The target is a peptidase inhibitor I78 family protein from Burkholderia ubonensis.

Target sequence: MLKFLTPLILAAASTLAHAQPTEAAALPTLDQCTSFSQTLLNAPYGDDIAAKAKEHKLTVRVVSRDKQRFPVTMDYRTDRVNLHIKDGRVDKALCG

Starting nanobody sequence: QVQLVESGGGLVQPGGSLRLSCAASGFTIDLYFMIWVRQAPGKGPEWIAYIWDDIPGPRDDSTKGRFTISRDNAKNTLYLQMTSLKPEDTALYYCARGAGPTIRYDYRGPGTQVTVSS

Predicted starting complex, target first:
Amino acid sequence: MLKFLTPLILAAASTLAHAQPTEAAALPTLDQCTSFSQTLLNAPYGDDIAAKAKEHKLTVRVVSRDKQRFPVTMDYRTDRVNLHIKDGRVDKALCG
Amino acid sequence: QVQLVESGGGLVQPGGSLRLSCAASGFTIDLYFMIWVRQAPGKGPEWIAYIWDDIPGPRDDSTKGRFTISRDNAKNTLYLQMTSLKPEDTALYYCARGAGPTIRYDYRGPGTQVTVSS
Repeated sequence: MLKFLTPLILAAASTLAHAQPTEAAALPTLDQCTSFSQTLLNAPYGDDIAAKAKEHKLTVRVVSRDKQRFPVTMDYRTDRVNLHIKDGRVDKALCG
Repeated sequence: QVQLVESGGGLVQPGGSLRLSCAASGFTIDLYFMIWVRQAPGKGPEWIAYIWDDIPGPRDDSTKGRFTISRDNAKNTLYLQMTSLKPEDTALYYCARGAGPTIRYDYRGPGTQVTVSS
């Protein structure tokens, strides 16, 4: 049964990336985003952070840098990490 | 596991003040959108205050600036400071954790009763 439907499924061989209209990729849950965001704490801010987030289907935005808070959109998203940067490093990260 | 437990409700005379507390466990409240909701008998739930990233959101105008949301991240606790209480503020008050862009929540506490009466 399954071997007829497994030509194209997902990431990395997890299973299902095969054949068919590809199923729409599930967006990360808020808890998955929150867990990922905490791995960024104290990391130097740079282009590699956006690339790492993209591997988890997340986007990033900087909402403050060294006590300067930027205007941001009023929407709330479960797939976006908001970064507070201090001295070039991630000081706080949260999803929304 | 996520838990939210409210306290601080009770019977108070009109014009009085109360501070409600919401103790959170199983998650860190400063990483989430947090809400105070009230429900009076026979009425639907009413969002009265919320906070994200240490910034309180716009107040629900039904309280006309009498209620203030805040939190203490070290105690993992959300607060609602209520002043100038009126009989129409009588309700079950509960806190909730926001869960998405449509102003929904995924966890709430059992609530604490506030009764404003002479």

Every complex described here is a computed model, and every binding outcome is a prediction drawn from such models, not a measurement.

The first variant carries W52M in the binder's CDR2, with residues numbered sequentially along each chain and not by an antibody scheme. In the starting design, which serves as the baseline, W52 rests against target N82 and L94 and hydrogen bonds to the backbone of target C95. The variant is predicted to bind much more weakly, and the swap is dropped. No reliable bound arrangement emerges. Methionine is hydrophobic but flexible, and it probably cannot replace a flat ring that also carries a hydrogen bond donor.

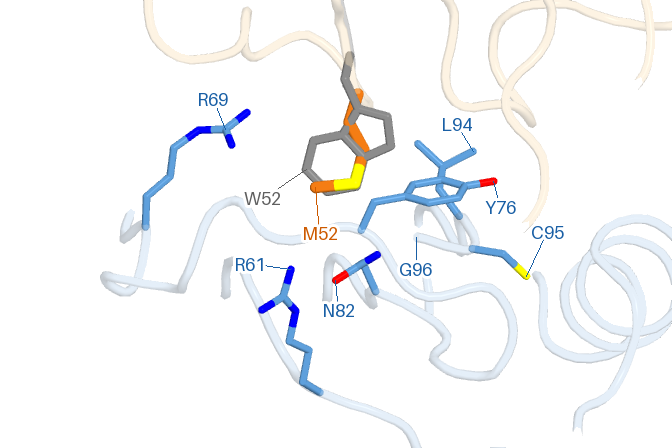
W52M, with the old side chain in gray, the new one in orange, and target residues including N82, L94 and C95 in blue. Each close-up shows one of several predicted models, with close polar atoms joined by dashes; a bond that most other predictions lack is treated as absent in the text.

L31I changes a CDR1 leucine that lies against T34 and Q38, both in a helical part of the target. The predicted effect is strongly negative, so leucine stays. The binder cannot be placed with confidence. Isoleucine has the same atoms as leucine but branches closer to the backbone, which suggests that shape matters here beyond simple hydrophobicity.

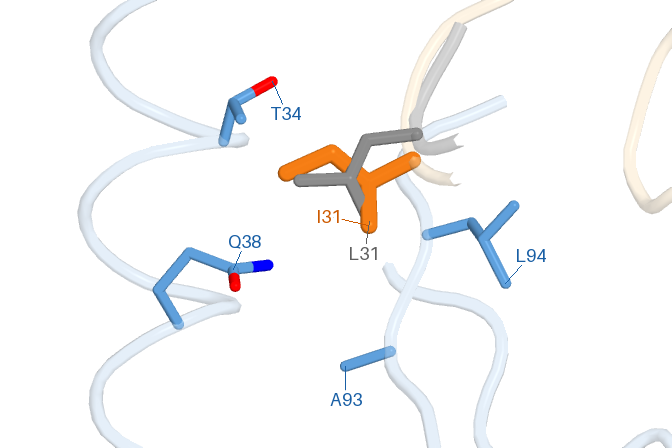
L31I beside target T34, Q38, A93 and L94.

Also in CDR1, F33L replaces a phenylalanine that leans on Y76 in a target loop. This variant is predicted to bind much more tightly and becomes the baseline. L33 meets the same Y76, so the contacts alone do not explain the gain. The smaller side chain may settle more comfortably beside the tyrosine ring; an aromatic residue on the target need not call for an aromatic partner.

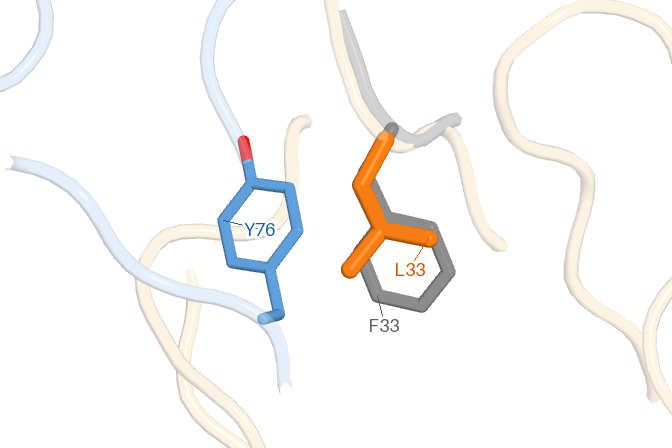
F33L next to target Y76.

With L33 in place, D53F alters a CDR2 aspartate that forms salt bridges with target R69 and K92, hydrogen bonds to H84, and sits against H84 and L94. Much weaker binding is predicted, and the baseline keeps D53. The model finds no dependable pose. A likely reason is that phenylalanine puts a bulky, uncharged ring where the target's basic side chains had a negative partner.

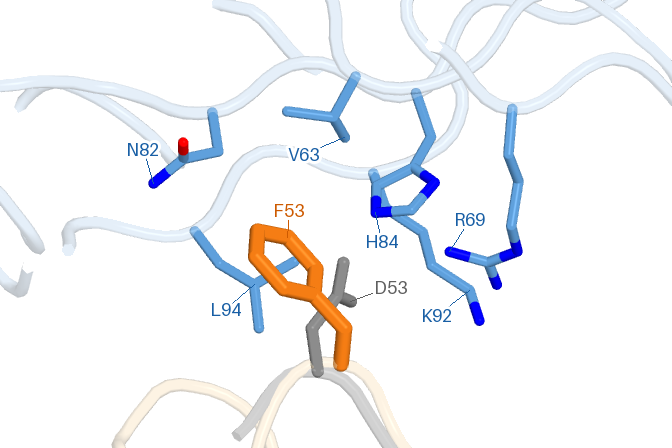
D53F among target R69, H84, K92 and L94.

G100Y adds a side chain in CDR3, where the glycine only grazes target Y76. The predicted effect is negative, and the swap is not kept. The new tyrosine also does little more than graze Y76. It seems to gain no useful contact, while possibly costing the loop some of the backbone freedom that glycine allows.

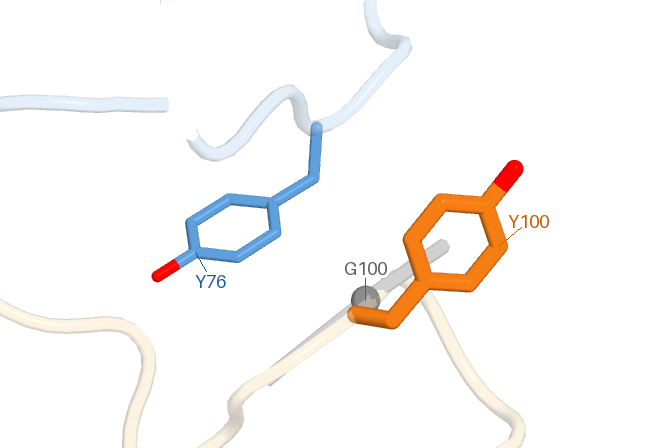
G100Y near target Y76.

L31I is now tried on the baseline containing L33, where binder L31 still contacts target T34 and Q38. Again the variant is predicted to bind far more weakly and is set aside. No trustworthy complex forms in the model, so the smaller residue at binder position 33 apparently does not make isoleucine easier to accommodate.

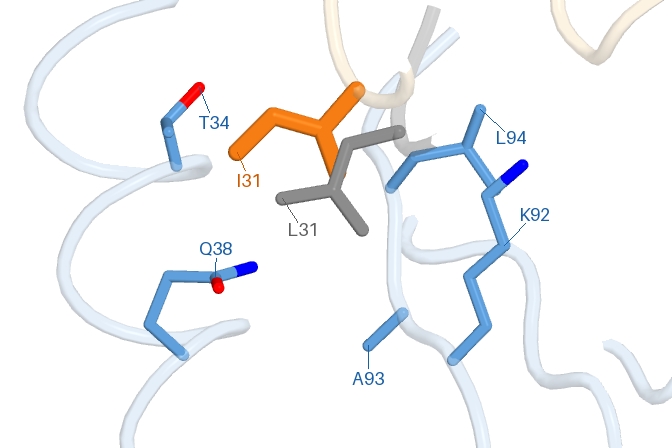
L31I with target T34, Q38, K92, A93 and L94.

D53M returns to the binder aspartate that pairs with target R69 and K92 and hydrogen bonds to H84. The swap has a large negative predicted effect, leaving the baseline unchanged. The binder's placement is uncertain. Methionine can bend in ways phenylalanine cannot, so ring rigidity alone is unlikely to account for the losses at this position. Both replacements lack the carboxylate.

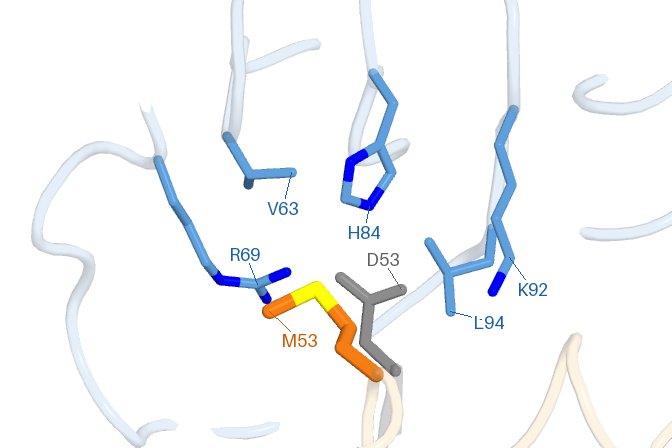
D53M laid onto the earlier design's pose, with target R69, H84, K92 and L94.

D53S puts a small polar residue in place of that same aspartate, facing target R69, H84 and K92. Predicted binding is much weaker, and D53 is retained. This variant also lacks a convincing pose. Serine adds no bulk and can hydrogen bond, but it is neutral. With aromatic, flexible and small polar replacements all faring badly, loss of the negative charge is the simplest shared explanation.

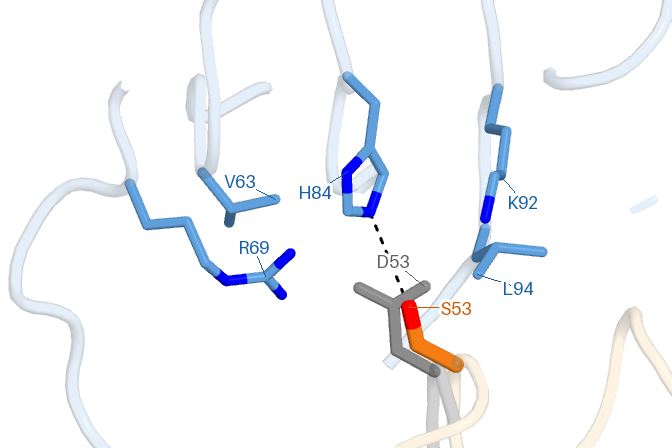
D53S surrounded by target R69, H84, K92 and L94.

L33I exchanges the binder leucine that rests on target Y76 for its isomer. The variant is predicted to bind much more weakly, so L33 remains. Isoleucine still contacts Y76, and the identity of the partner again gives no explanation. Phenylalanine, leucine and isoleucine all reach this tyrosine, yet leucine is clearly preferred, perhaps because both size and branching position determine how well the side chain fits.

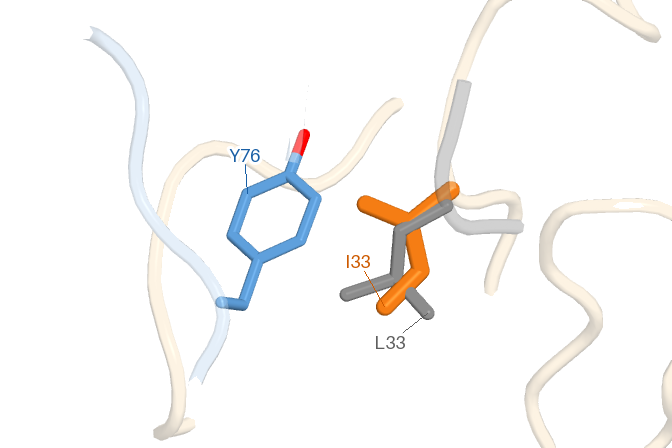
L33I alongside target Y76.

W52Y changes the ring at binder position 52. In the current baseline, the tryptophan touches target Y76, N82, L94 and G96 and hydrogen bonds to the C95 backbone. The predicted effect is positive, and Y52 joins L33 in the baseline. Tyrosine keeps the backbone hydrogen bond, lies against Y76, L94, C95 and G96, and now hydrogen bonds to N82. The gain plausibly comes from retaining an aromatic face while giving the amide of N82 a polar partner.

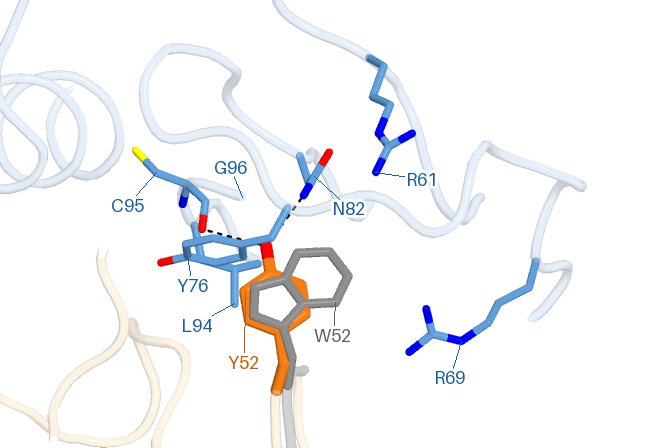
W52Y with target Y76, N82, L94, C95 and G96.

In CDR1, Y32N replaces a tyrosine that rests on the target's helical residues L30 and T34 and hydrogen bonds to D31 and T34. Binding is predicted to be far weaker, and the swap is discarded. No well-defined complex is available to inspect. Asparagine can form hydrogen bonds, but it is probably too short to reach the same partners, and it has no ring to cover L30.

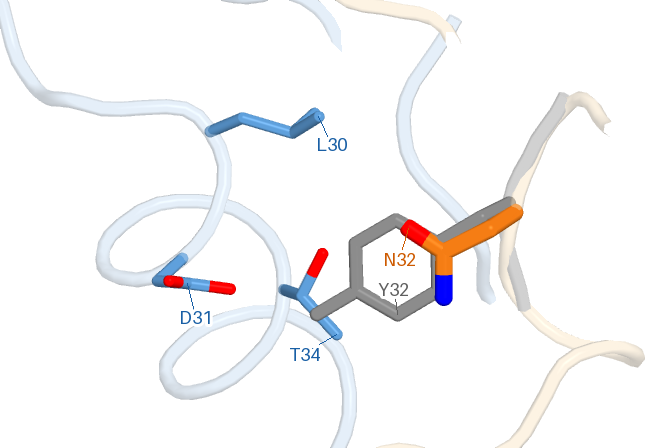
Y32N laid onto the earlier design's pose, beside target L30, D31 and T34.

Y52I acts on the binder tyrosine that nestles among target Y76, L94, C95 and G96 and hydrogen bonds to N82 and the C95 backbone. The predicted effect is sharply negative, so Y52 stays. The model cannot settle on a pose. Isoleucine offers neither a flat surface nor a polar group, and either omission could matter at a site that mixes hydrophobic and hydrogen bonding partners.

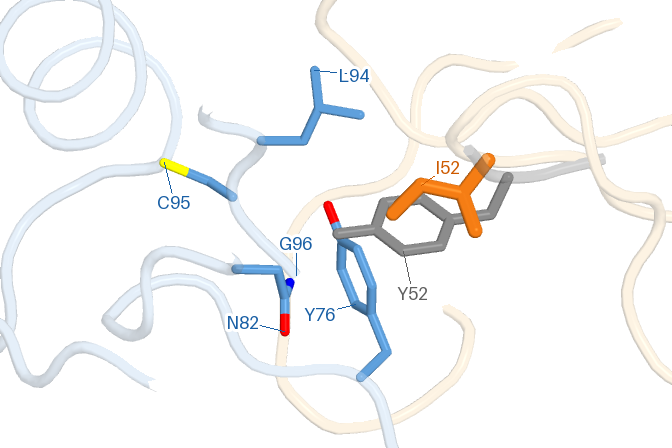
Y52I among target Y76, N82, L94, C95 and G96.

L31I comes up on the baseline carrying both L33 and Y52, with the leucine still against target T34 and Q38. This variant too is predicted to bind much more weakly and is not adopted. Here a pose is obtained, but it has shifted, and I31 touches target L94 instead of the helix. The same result on three backgrounds supports the inference that isoleucine fits poorly where leucine sits.

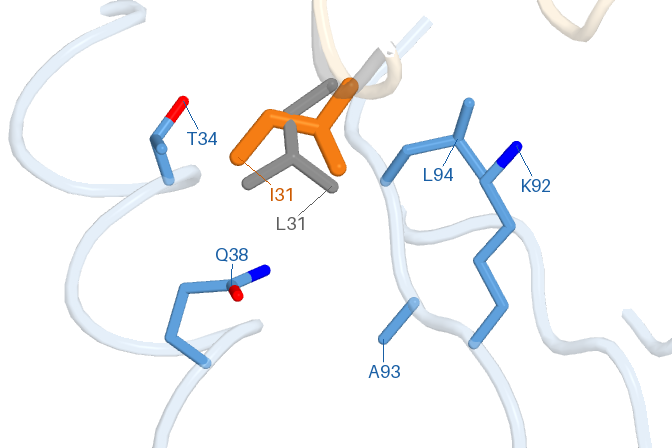
L31I with the old binder laid onto the new pose, showing target T34, Q38 and L94.

L31Q introduces an amide at the same binder position, where leucine meets target T34 and Q38. A strongly negative effect is predicted, and leucine is kept. Q31 hydrogen bonds to target Q38 and touches L94, but the T34 contact disappears, as does the contact between binder Y52 and target G96. The new hydrogen bond apparently cannot repay the loss of leucine's close nonpolar fit. Polar groups must give up bonds to water on entering an interface, so their net contribution can be small.

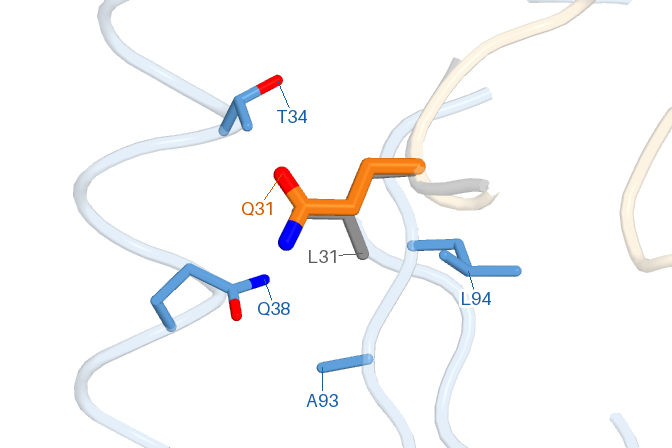
L31Q beside target T34, Q38, A93 and L94.

I55V trims a CDR2 isoleucine that, in this baseline, only brushes target R69. Predicted binding is essentially unchanged, and the baseline keeps isoleucine. Valine makes similarly faint contact with R69, suggesting that the removed methyl group contributes little to the interface.

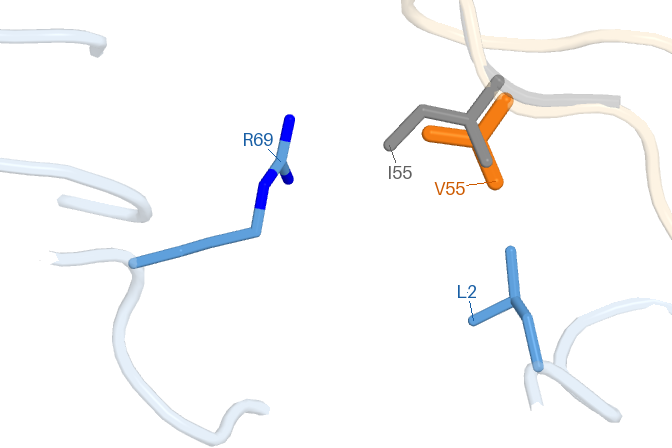
I55V with the old binder laid onto the new pose, showing target L2 and R69.

Y52M places methionine where the binder's tyrosine hydrogen bonds to target N82 and the C95 backbone and lies against Y76, L94, C95 and G96. The variant is predicted to bind far more weakly, so the baseline stands. As when methionine replaced tryptophan, no reliable pose results. The swaps at this position together suggest a need for an aromatic ring bearing a hydrogen bonding group, although they do not separate those two features.

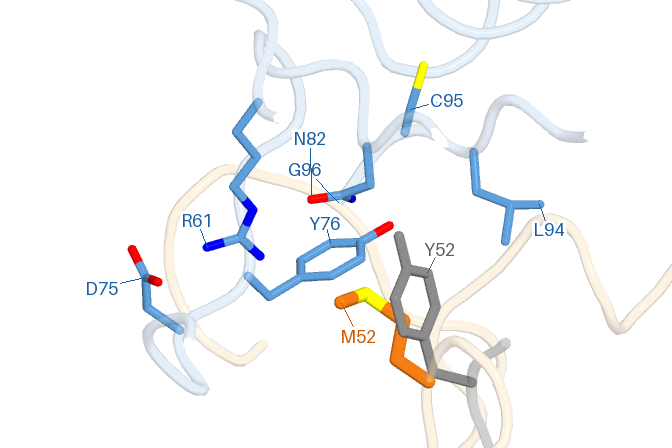
M52 in the Y52M swap, with target Y76, N82, L94, C95 and G96.

I55W enlarges the binder residue that makes only glancing contact with target R69. Tighter binding is predicted, and W55 is carried forward with L33 and Y52. The pose shifts, and the tryptophan lies against target loop residues M74 and D75. Binder P56 also gains contact with M74, while the salt bridge to target R69 passes from binder D53 to D54. The broad ring probably reaches surface that isoleucine and valine cannot, though the benefit may come partly from the rearrangement around it.

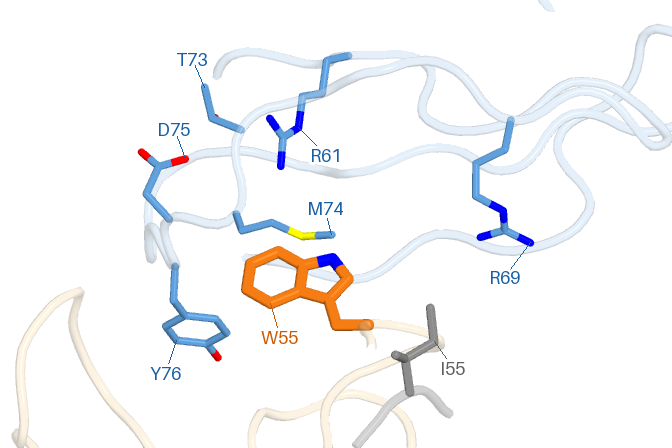
I55W near target R69, T73, M74, D75 and Y76.

G100W puts tryptophan at the CDR3 glycine, which now skims target Y76 and T78. The predicted effect is large and negative, and glycine remains. For all its size, W100 makes only marginal contact with target Y76, R77 and T78. These contacts do not explain so large a loss. As with tyrosine here, the bulk may disturb the loop's conformation without finding a surface to rest on.

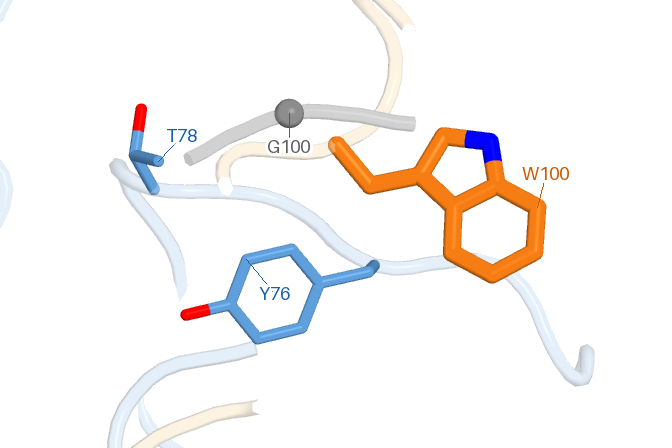
G100W next to target Y76 and T78.

R97L replaces the CDR3 arginine that forms a salt bridge with target D31. The variant is predicted to bind much more weakly and is not kept. Its position on the target cannot be assigned confidently. Leucine has neither the charge nor the reach of arginine, so losing the pairing with D31 is the likely cause.

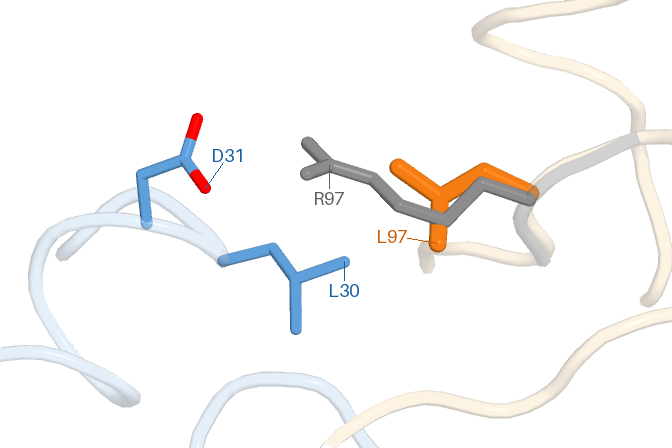
R97L laid onto the earlier design's pose, with target L30 and D31.

The best design overall is F33L+W52Y+I55W. It is predicted to bind much more tightly than the starting nanobody, and its interface is modeled with confidence.

Final sequence: QVQLVESGGGLVQPGGSLRLSCAASGFTIDLYLMIWVRQAPGKGPEWIAYIYDDWPGPRDDSTKGRFTISRDNAKNTLYLQMTSLKPEDTALYYCARGAGPTIRYDYRGPGTQVTVSS

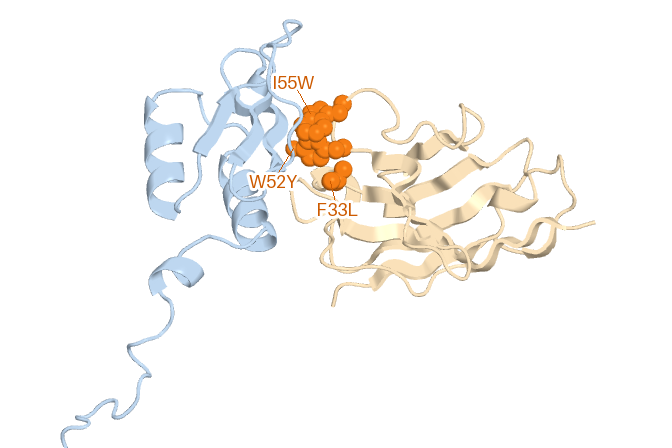
The whole final complex, with the target in pale blue, the binder in pale orange, and the side chains of F33L+W52Y+I55W as orange spheres.

The predictions favor a binder that engages the target's helical patch, its strands and the loop around Y76 together. At the helical patch, they favor leucine at binder position 31 against target T34 and Q38, tyrosine at 32 reaching target L30, D31 and T34, and arginine at 97 opposite target D31. Along the strands, they favor an aromatic, hydrogen bonding residue at binder position 52, with tyrosine the best of those tried, and aspartate at 53 facing target H84 and K92. In the final model, binder D54 supplies the negative partner for target R69, although no swap tests it. On the loop, the preferences are leucine at binder position 33 against target Y76 and tryptophan at 55 against target M74 and D75.

The predictions disfavor removing the charge at binder position 53 or 97, giving up the ring at 32 or 52, placing isoleucine at 31 or 33 or glutamine at 31, and replacing G100 with a large aromatic residue. On this target, even an exchange between isomers can carry a large predicted cost, and added bulk is favored only where the model gives it a surface to lie against.